Client: The target is a UPF0033 domain-containing protein from Bacillota: MAVVDLDTLGLTCPFPLIKVQKKMAELSAGDVLRVETDCISATENIPNWAQKMQYPCQVKKIGSGRWEITVTKK

The starting antibody Fv, numbered sequentially along each chain, is: VH: QVQLQESGPGLVKPSETLSLTCTVSGFSVSESRLHWVRQAPGKGLEWLGVIYVNGQTYYNTPFTSRLTISVDTSKNQFSLKLSSVTAADTAVYYCARAISSALGHWGQGTLVTVSS VL: EIVLTQSPDFQSVTPKEKVTITCRASQSVEEALHWYQQKPDQSPKLLIKHADELQSGIPSRFSGSGSGTDFTLTINSLEAEDAATYYCQQTDRNPDTFGQGTKLEIK

The two are predicted to dock like this:
């Protein structure tokens, strides 16, 4: 089990989700992807995608216009 | 494992350009925000600047005219150039990687002395 | 620019004591306040991110609290190895800024 960090600050939607999808495909079951974003749409799009994949997902606001999203690969 | 290592000349003459490279392993420079921080002997930490994954840079106000941060993805490195140095630029220089904005990984630091 | 003011600048402490270090921001930084420990001749080490999130591998005697402008780092029952300089950092707005540091020494 590894925690992998992905920074998407400054990327406009839909690129944060696209990067998450690509990175998750490289991970093994039990790994956690930890994503930082400043795109508010990603705080809905990434969890929605994770739910469809049955990957546990949490969103945490970590500052002004900043969010941390964690996705666990199953 | 995640590692960052600063390298470059330890002695730089006044008015010249200080040039440092941070070599990283355990992650790609294209996936993280990357920072430079310095510390003059006996003093506190001073944030210099950051490069975002989209290539955008932000520099601390005193350094906007002298500082360049850049990335070389093929070598998995990022670098600092500080032009027109003076003795006030003598410091330990650290490269660091942001983890959800906090600086979670640091290099060991390299001392750069500005002297004739 | 957001100025972070730490208190105290210096404190000489006895092992087993509870130590409190404060960081005051000139404007709200919400939870984007982080704490670092730096021992002599070493790089800073992240202790706590986002005000209260203790990092993996950091002893549970360290804790953080606060939000907005007033933040506290607490060392509950100080150990000799905790002699170091402590820095707060805000990352809510560019430029990132550090507090001036708090040096703890052992009596």
């Amino acid at each position: 089990m590894a925690v992998v960090d992905l920074d998407t600050l400054g990327l406009t939607c839909p690129f944060p989700l696209i990067k998450v999808q690509k990175k998750m495909a490289e991970l093994s079951a039990g790994d956690v992807l930890r994503v930082e974003t400043d795109c508010i749409s990603a705080t809905e799009n990434i969890p929605n995608w994770a739910q469809k994949m049955q990957y546990p997902c949490q969103v945490k606001k970590i500052g002004s216009g900043r969010w941390e999203i964690t996705v666990t690969k199953k | 494992q995640v590692q960052l290592q600063e390298s470059g000349p330890g002695l730089v003459k006044p008015s010249e350009t200080l040039s440092l490279t941070c070599t990283v392993s355990g992650f790609s420079v294209s996936e993280s925000r990357l920072h430079w921080v310095r510390q003059a002997p006996g003093k506190g930490l001073e944030w210099l600047g950051v490069i975002y994954v989209n290539g955008q840079t932000y520099y601390n106000t005193p350094f906007t005219s002298r500082l360049t941060i850049s990335v070389d993805t093929s070598k998995n490195q990022f670098s600092l150039k500080l032009s027109s140095v003076t003795a006030a630029d003598t410091a330990v220089y650290y490269c660091a990687r942001a983890i959800s904005s906090a600086l979670g990984h640091w290099g060991q630091g390299t001392l750069v002395t500005v002297s004739s | 620019e957001i100025v972070l003011t730490q208190s105290p600048d210096f404190q000489s402490v006895t092992p087993k004591e509870k130590v409190t270090i404060t960081c005051r921001a000139s404007q709200s930084v919400e939870e984007a306040l982080h704490w670092y420990q730096q021992k002599p001749d070493q790089s800073p080490k992240l202790l706590i991110k986002h005000a209260d999130e203790l990092q993996s591998g950091i002893p549970s005697r360290f804790s953080g609290s606060g939000s907005g402008t007033d933040f506290t780092l607490t060392i509950n029952s100080l150990e000799a190895e905790d002699a170091a300089t402590y820095y707060c950092q805000q990352t809510d707005r560019n430029p990132d800024t550090f507090g001036q540091g708090t040096k703890l020494e052992i009596k």

Consultant: Every structure here is a model of the complex, and every binding outcome is predicted from such models rather than measured.

Client: In which direction does VL Glu53Asp push predicted binding?

Consultant: Downward. VL Glu53 forms a salt bridge with target Lys60. Aspartate loses it, probably because it is too short, yet remains near the like charge of target Glu68. Only improvements carry forward, so the start remains the best design so far.

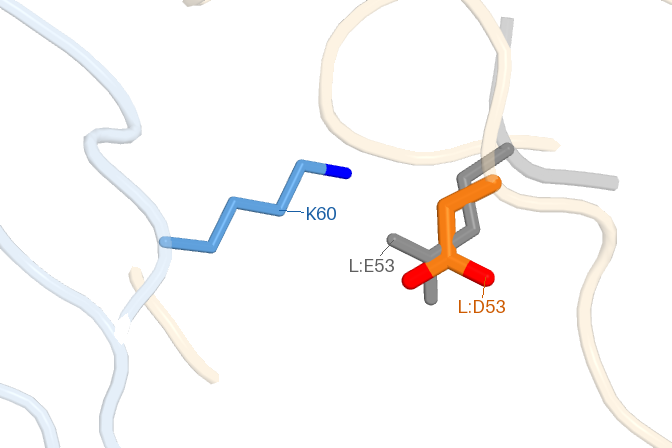
VL Glu53Asp beside target Lys60, with the old side chain gray, the new one orange and the target blue. Throughout, dashed lines are the polar contacts of just the one model drawn; the description keeps to bonds found in a majority of the models.

Client: Is VH Tyr52Gln/Ser100His predicted to strengthen or weaken binding?

Consultant: To weaken it greatly. VH Tyr52 rests against target Leu9, and VH Ser100 hydrogen-bonds to target Glu68. The variant cannot be placed reliably on the target, so its contacts are unknown, and neither swap can be singled out.

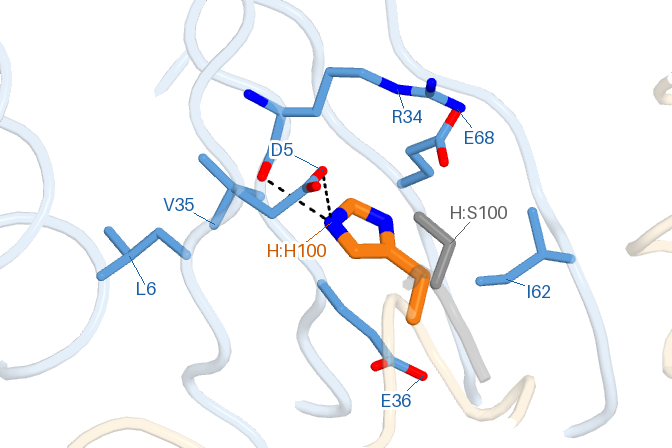
VH Ser100His near target Arg34, Glu36 and Glu68.

Client: True or false: VH Val53Asn is expected to outperform the best design so far.

Consultant: False, it is expected to underperform. In CDR-H2, valine nestles against target Asp7, Thr8 and Leu11. Asparagine trades that packing for a hydrogen bond to the Asp7 backbone, apparently a poor exchange.

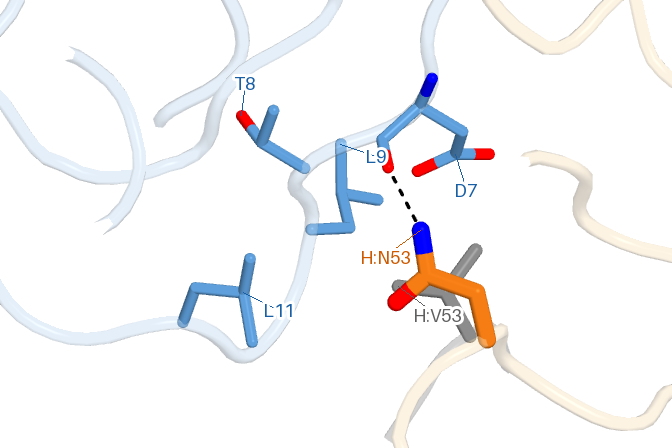
VH Val53Asn with target Asp7, Thr8 and Leu11.

Client: Sort VL Glu31Val/His50Tyr: stronger binder, weaker binder or no change?

Consultant: A weaker binder, as modeled. Before and after, VL position 31 grazes target Ile62 and VL position 50 lies against it. Elsewhere, VH Glu31 loses its contacts with target Leu6 and Asp7. The local contacts don't explain the decline.

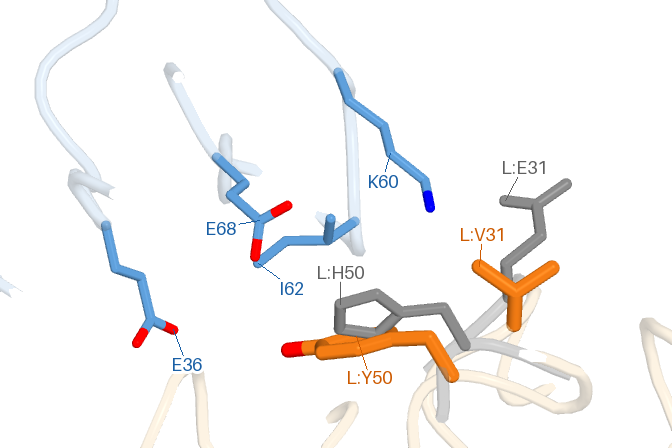
VL Glu31Val/His50Tyr near target Lys60, Ile62 and Glu68.

Client: Rate VL Arg93Phe: helps, hurts or neutral?

Consultant: Neutral, in the prediction. Neither side chain makes lasting contact with the target from this CDR-L3 position, which may be why such different chemistry is tolerated. The swap is not kept.

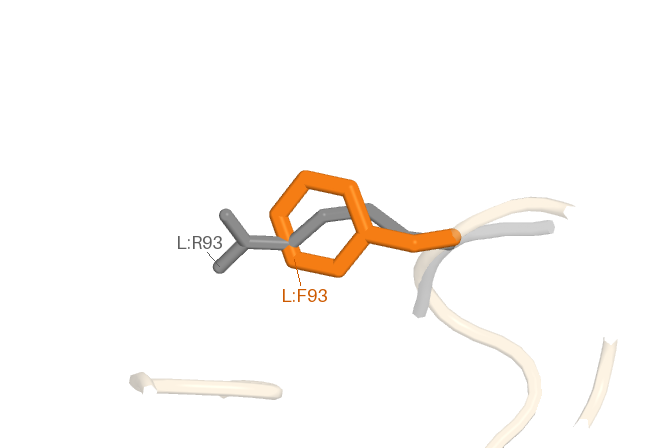
VL Arg93Phe, with no target residue close enough to draw.

Client: How is predicted binding affected by VL Glu30Tyr/Lys49Arg?

Consultant: Negatively. VL Glu30 makes a salt bridge with target Lys61 and a hydrogen bond to target Ser64, whereas tyrosine only leans on target Gly63. Arginine at VL framework position 49 preserves lysine's bridge to target Glu68. That points toward the lost glutamate, though neither swap is tested alone.

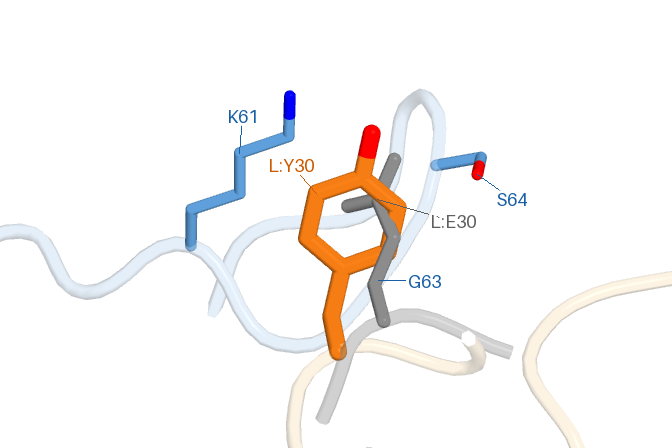
VL Glu30Tyr beside target Lys61, Gly63 and Ser64.

Client: Which way does VH Arg97Lys/VL Glu53Gln move computed binding?

Consultant: Downward. VH Lys97 gains a salt bridge with target Asp5, which arginine only brushed, but neutral VL Gln53 gives up the bridge to target Lys60. Together with the earlier aspartate result, this suggests VL position 53 needs both charge and reach.

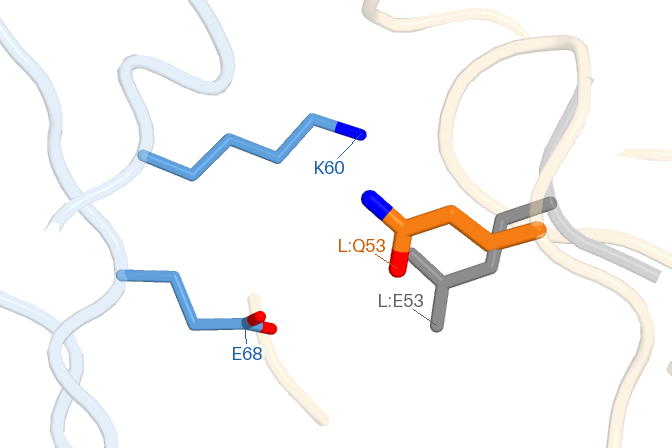
VL Glu53Gln with target Lys60 and Glu68.

Client: Should we expect VH Ser101Arg/VL Lys49Glu to strengthen or weaken binding?

Consultant: Expect it to weaken sharply. VH Ser101 hydrogen-bonds to target Glu36 and Arg66, and VL Lys49 pairs with target Glu68. The swaps could set like charges against Arg66 and Glu68, but there is no dependable model of the variant to confirm that.

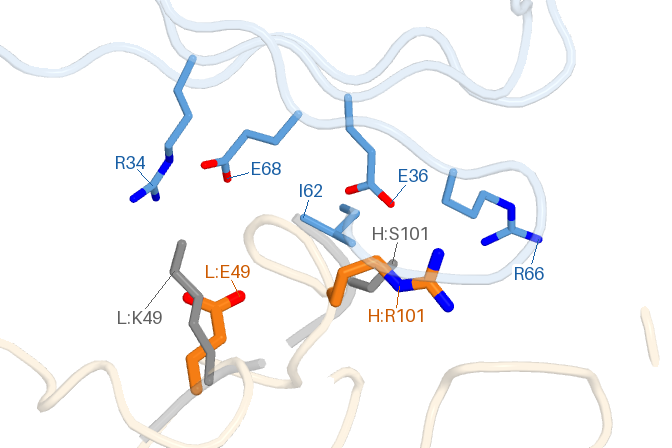
VH Ser101Arg/VL Lys49Glu among target Arg34, Glu36, Arg66 and Glu68.

Client: True or false: VL Glu31Ser would beat the best design so far in predicted binding.

Consultant: True. In CDR-L1, glutamate only skims target Ile62, while serine lightly touches target Lys61, Ile62 and Gly63. No new bond explains the gain; perhaps a small, uncharged residue sits more easily at this edge. This becomes the best design so far.

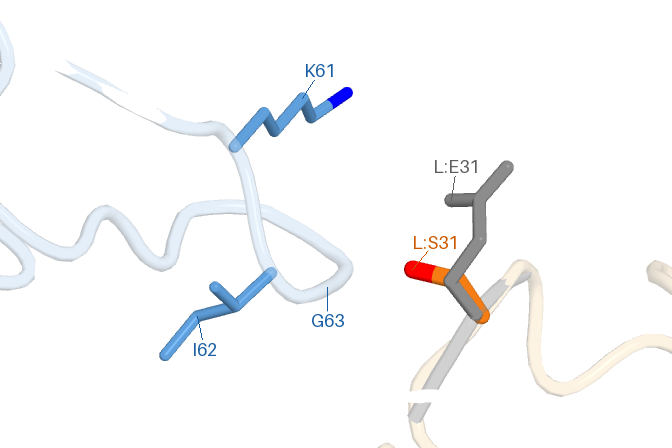
VL Glu31Ser alongside target Lys61, Ile62 and Gly63.

Client: Where does VH Ile99His/VL Ser31Ile belong: stronger, weaker or unchanged?

Consultant: Weaker, by prediction. VH His99 keeps isoleucine's packing against target Asp5 and adds hydrogen bonds to it and target Arg34, while VL Ile31 presses on target Ile62. However, VH Glu31 loses its hold on target Leu6 and Asp7, so losses elsewhere may outweigh the local gains.

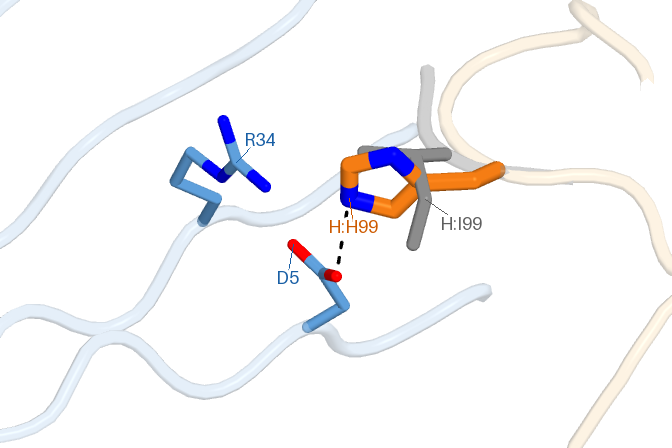
VH Ile99His with target Asp5 and Arg34.

Client: Does VH Ser100Arg/VL Ala32His help, hurt or do neither?

Consultant: It hurts modeled binding. VH Arg100 replaces serine's hydrogen bond to target Glu68 with a salt bridge, but approaches positively charged target Lys60, and neighboring VH Ser101 loses its bonds to target Glu36. VL His32, like alanine, hardly reaches the target. Crowding in CDR-H3 is a plausible cause.

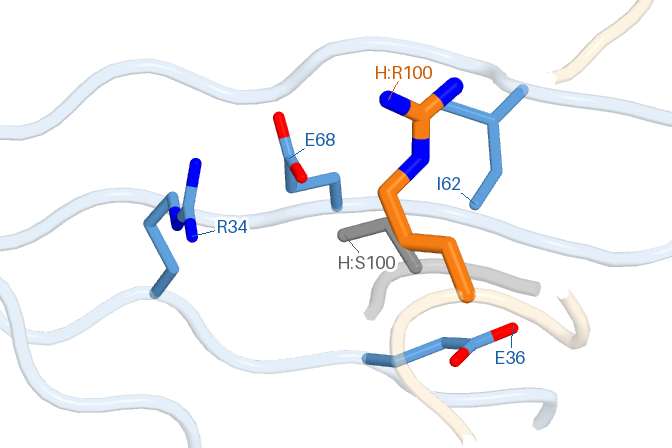
VH Ser100Arg near target Glu36, Ile62 and Glu68.

Client: How does VH Glu31Gln/VL Glu30Tyr affect expected binding?

Consultant: Very negatively. VH Gln31 loses glutamate's salt bridge to target Lys23, packing against target Leu6 and backbone bond with target Asp7. VL Tyr30 again forfeits the bridge to target Lys61. Removing acidic anchors from both chains probably compounds the damage.

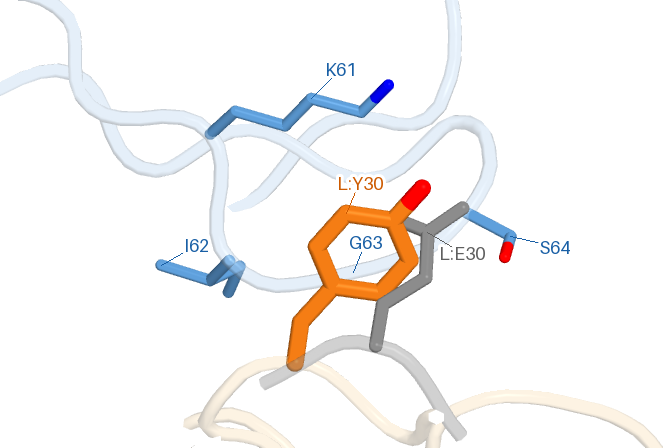
VL Glu30Tyr with target Lys61, Ile62, Gly63 and Ser64.

Client: In which direction does VH Val53His/Ile99Lys shift predicted binding?

Consultant: Steeply downward. The original residues supply packing, VH Val53 against target Asp7, Thr8 and Leu11, and VH Ile99 against target Asp5. Histidine may be too bulky for valine's niche, but the new complex is too uncertain to say.

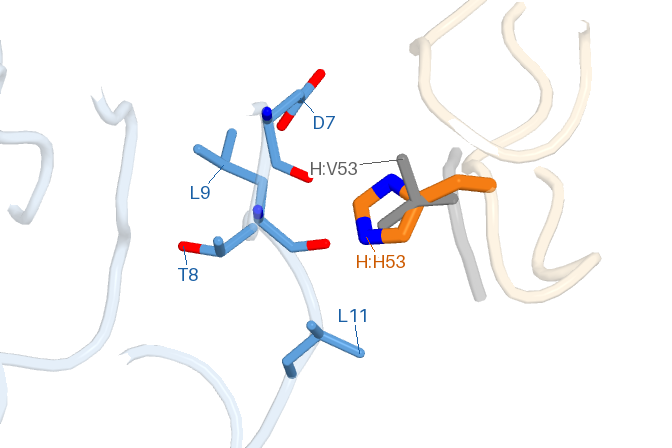
VH Val53His beside target Asp7, Thr8 and Leu11.

Client: Is VH Val53Asp/VL Glu30Ser computed to strengthen or weaken binding?

Consultant: To weaken it severely. No trustworthy arrangement emerges, so the reasons are inferred: VH Asp53 would replace nonpolar packing with a negative charge near target Asp7, and VL Ser30 cannot maintain the salt bridge to target Lys61.

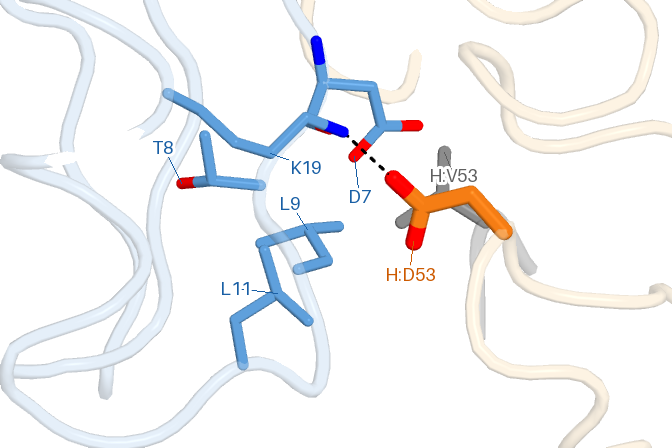
VH Val53Asp near target Asp7, Leu11 and Lys19.

Client: True or false: VH Val29Ile/VL Thr91Asp is predicted to outperform the best design so far.

Consultant: True. In CDR-L3, threonine scarcely meets target Arg66, whereas VL Asp91 forms a salt bridge and a backbone hydrogen bond with it. That seems to outweigh the nearby negative charge of target Glu36 and the loss of some VH Ser101 hydrogen bonds. VH position 29 has no steady target contact either way, though an indirect contribution remains possible. Both swaps are kept.

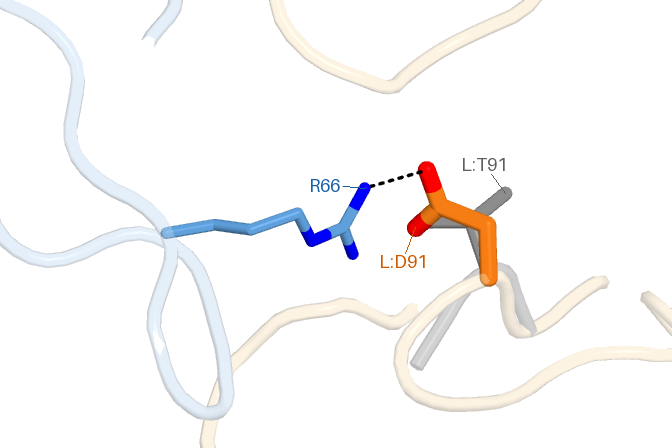
VL Thr91Asp with target Arg66.

Client: Which bin fits VH Ser28Asp/Glu31Asp: stronger, weaker or no change?

Consultant: Stronger, as predicted. In CDR-H1, Asp28 forms a salt bridge with target Lys23, where serine had no stable contact. VH Asp31 retains the links to target Leu6, Asp7 and Lys23 and adds a bridge to target Lys19. The acidic pair appears to complement these helix lysines, and both swaps carry forward.

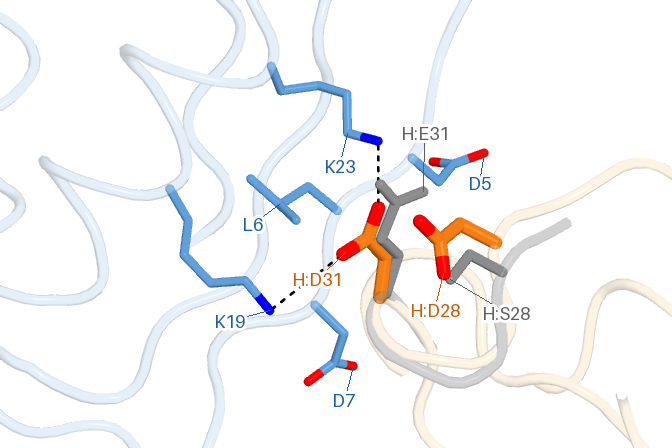
VH Ser28Asp/Glu31Asp with target Leu6, Asp7, Lys19 and Lys23.

Client: How would you rate VH Tyr58His/Ile99Val: helpful, harmful or neutral?

Consultant: Neutral for predicted binding. Neither residue at VH position 58 engages the target steadily, and VH Val99 sits against target Asp5 as isoleucine does, so the smaller side chain seems sufficient. Neither swap is kept.

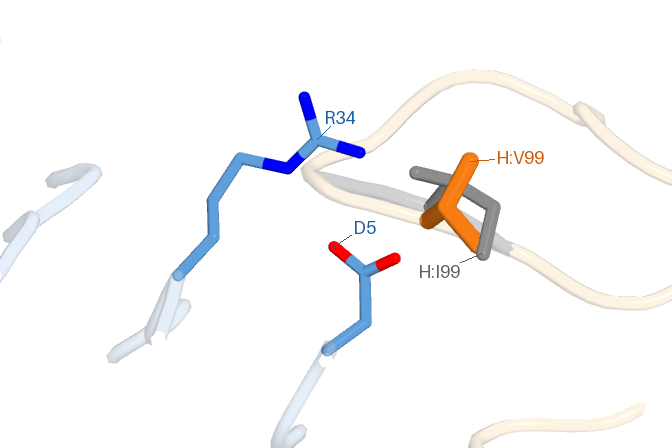
VH Ile99Val beside target Asp5 and Arg34.

Client: Which design is best overall?

Consultant: The one with VH Ser28Asp/Val29Ile/Glu31Asp and VL Glu31Ser/Thr91Asp. It is predicted to bind far better than the start, with a confidently modeled interface: VH: QVQLQESGPGLVKPSETLSLTCTVSGFDISDSRLHWVRQAPGKGLEWLGVIYVNGQTYYNTPFTSRLTISVDTSKNQFSLKLSSVTAADTAVYYCARAISSALGHWGQGTLVTVSS VL: EIVLTQSPDFQSVTPKEKVTITCRASQSVESALHWYQQKPDQSPKLLIKHADELQSGIPSRFSGSGSGTDFTLTINSLEAEDAATYYCQQDDRNPDTFGQGTKLEIK

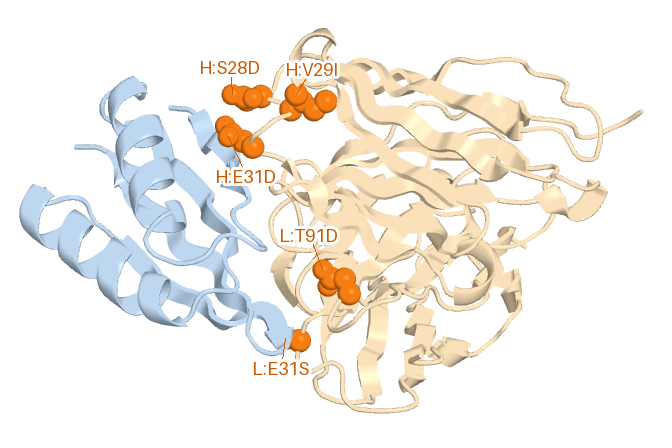
The final complex, with the target pale blue, the binder pale orange and side chains changed from the start as orange spheres.

Client: What does this target want from a binder?

Consultant: The predictions favor acidic side chains facing its basic ones: VH Asp28 and Asp31 at the target's Lys19 and Lys23 patch, VL Glu30 at target Lys61, VL Glu53 at target Lys60, and VL Asp91 at target Arg66. Length matters too, since aspartate serves at VH position 31 but falls short at VL position 53. The best design also retains the opposite pairings, VH Arg33 with target Asp7 and Glu36, and VL Lys49 with target Glu68.

For packing, they favor compact, nonpolar VH Val53 by target Leu11 and accept isoleucine or valine at VH position 99, with VH Tyr52 on target Leu9 and VL His50 on target Ile62. Small serines suit VH positions 100 and 101 and VL position 31.

They argue against removing the acidic anchors, putting polar residues at VH position 53 or enlarging those serines, although much of that evidence comes from paired swaps. An added contact is worth judging alongside whatever the rest of the interface loses.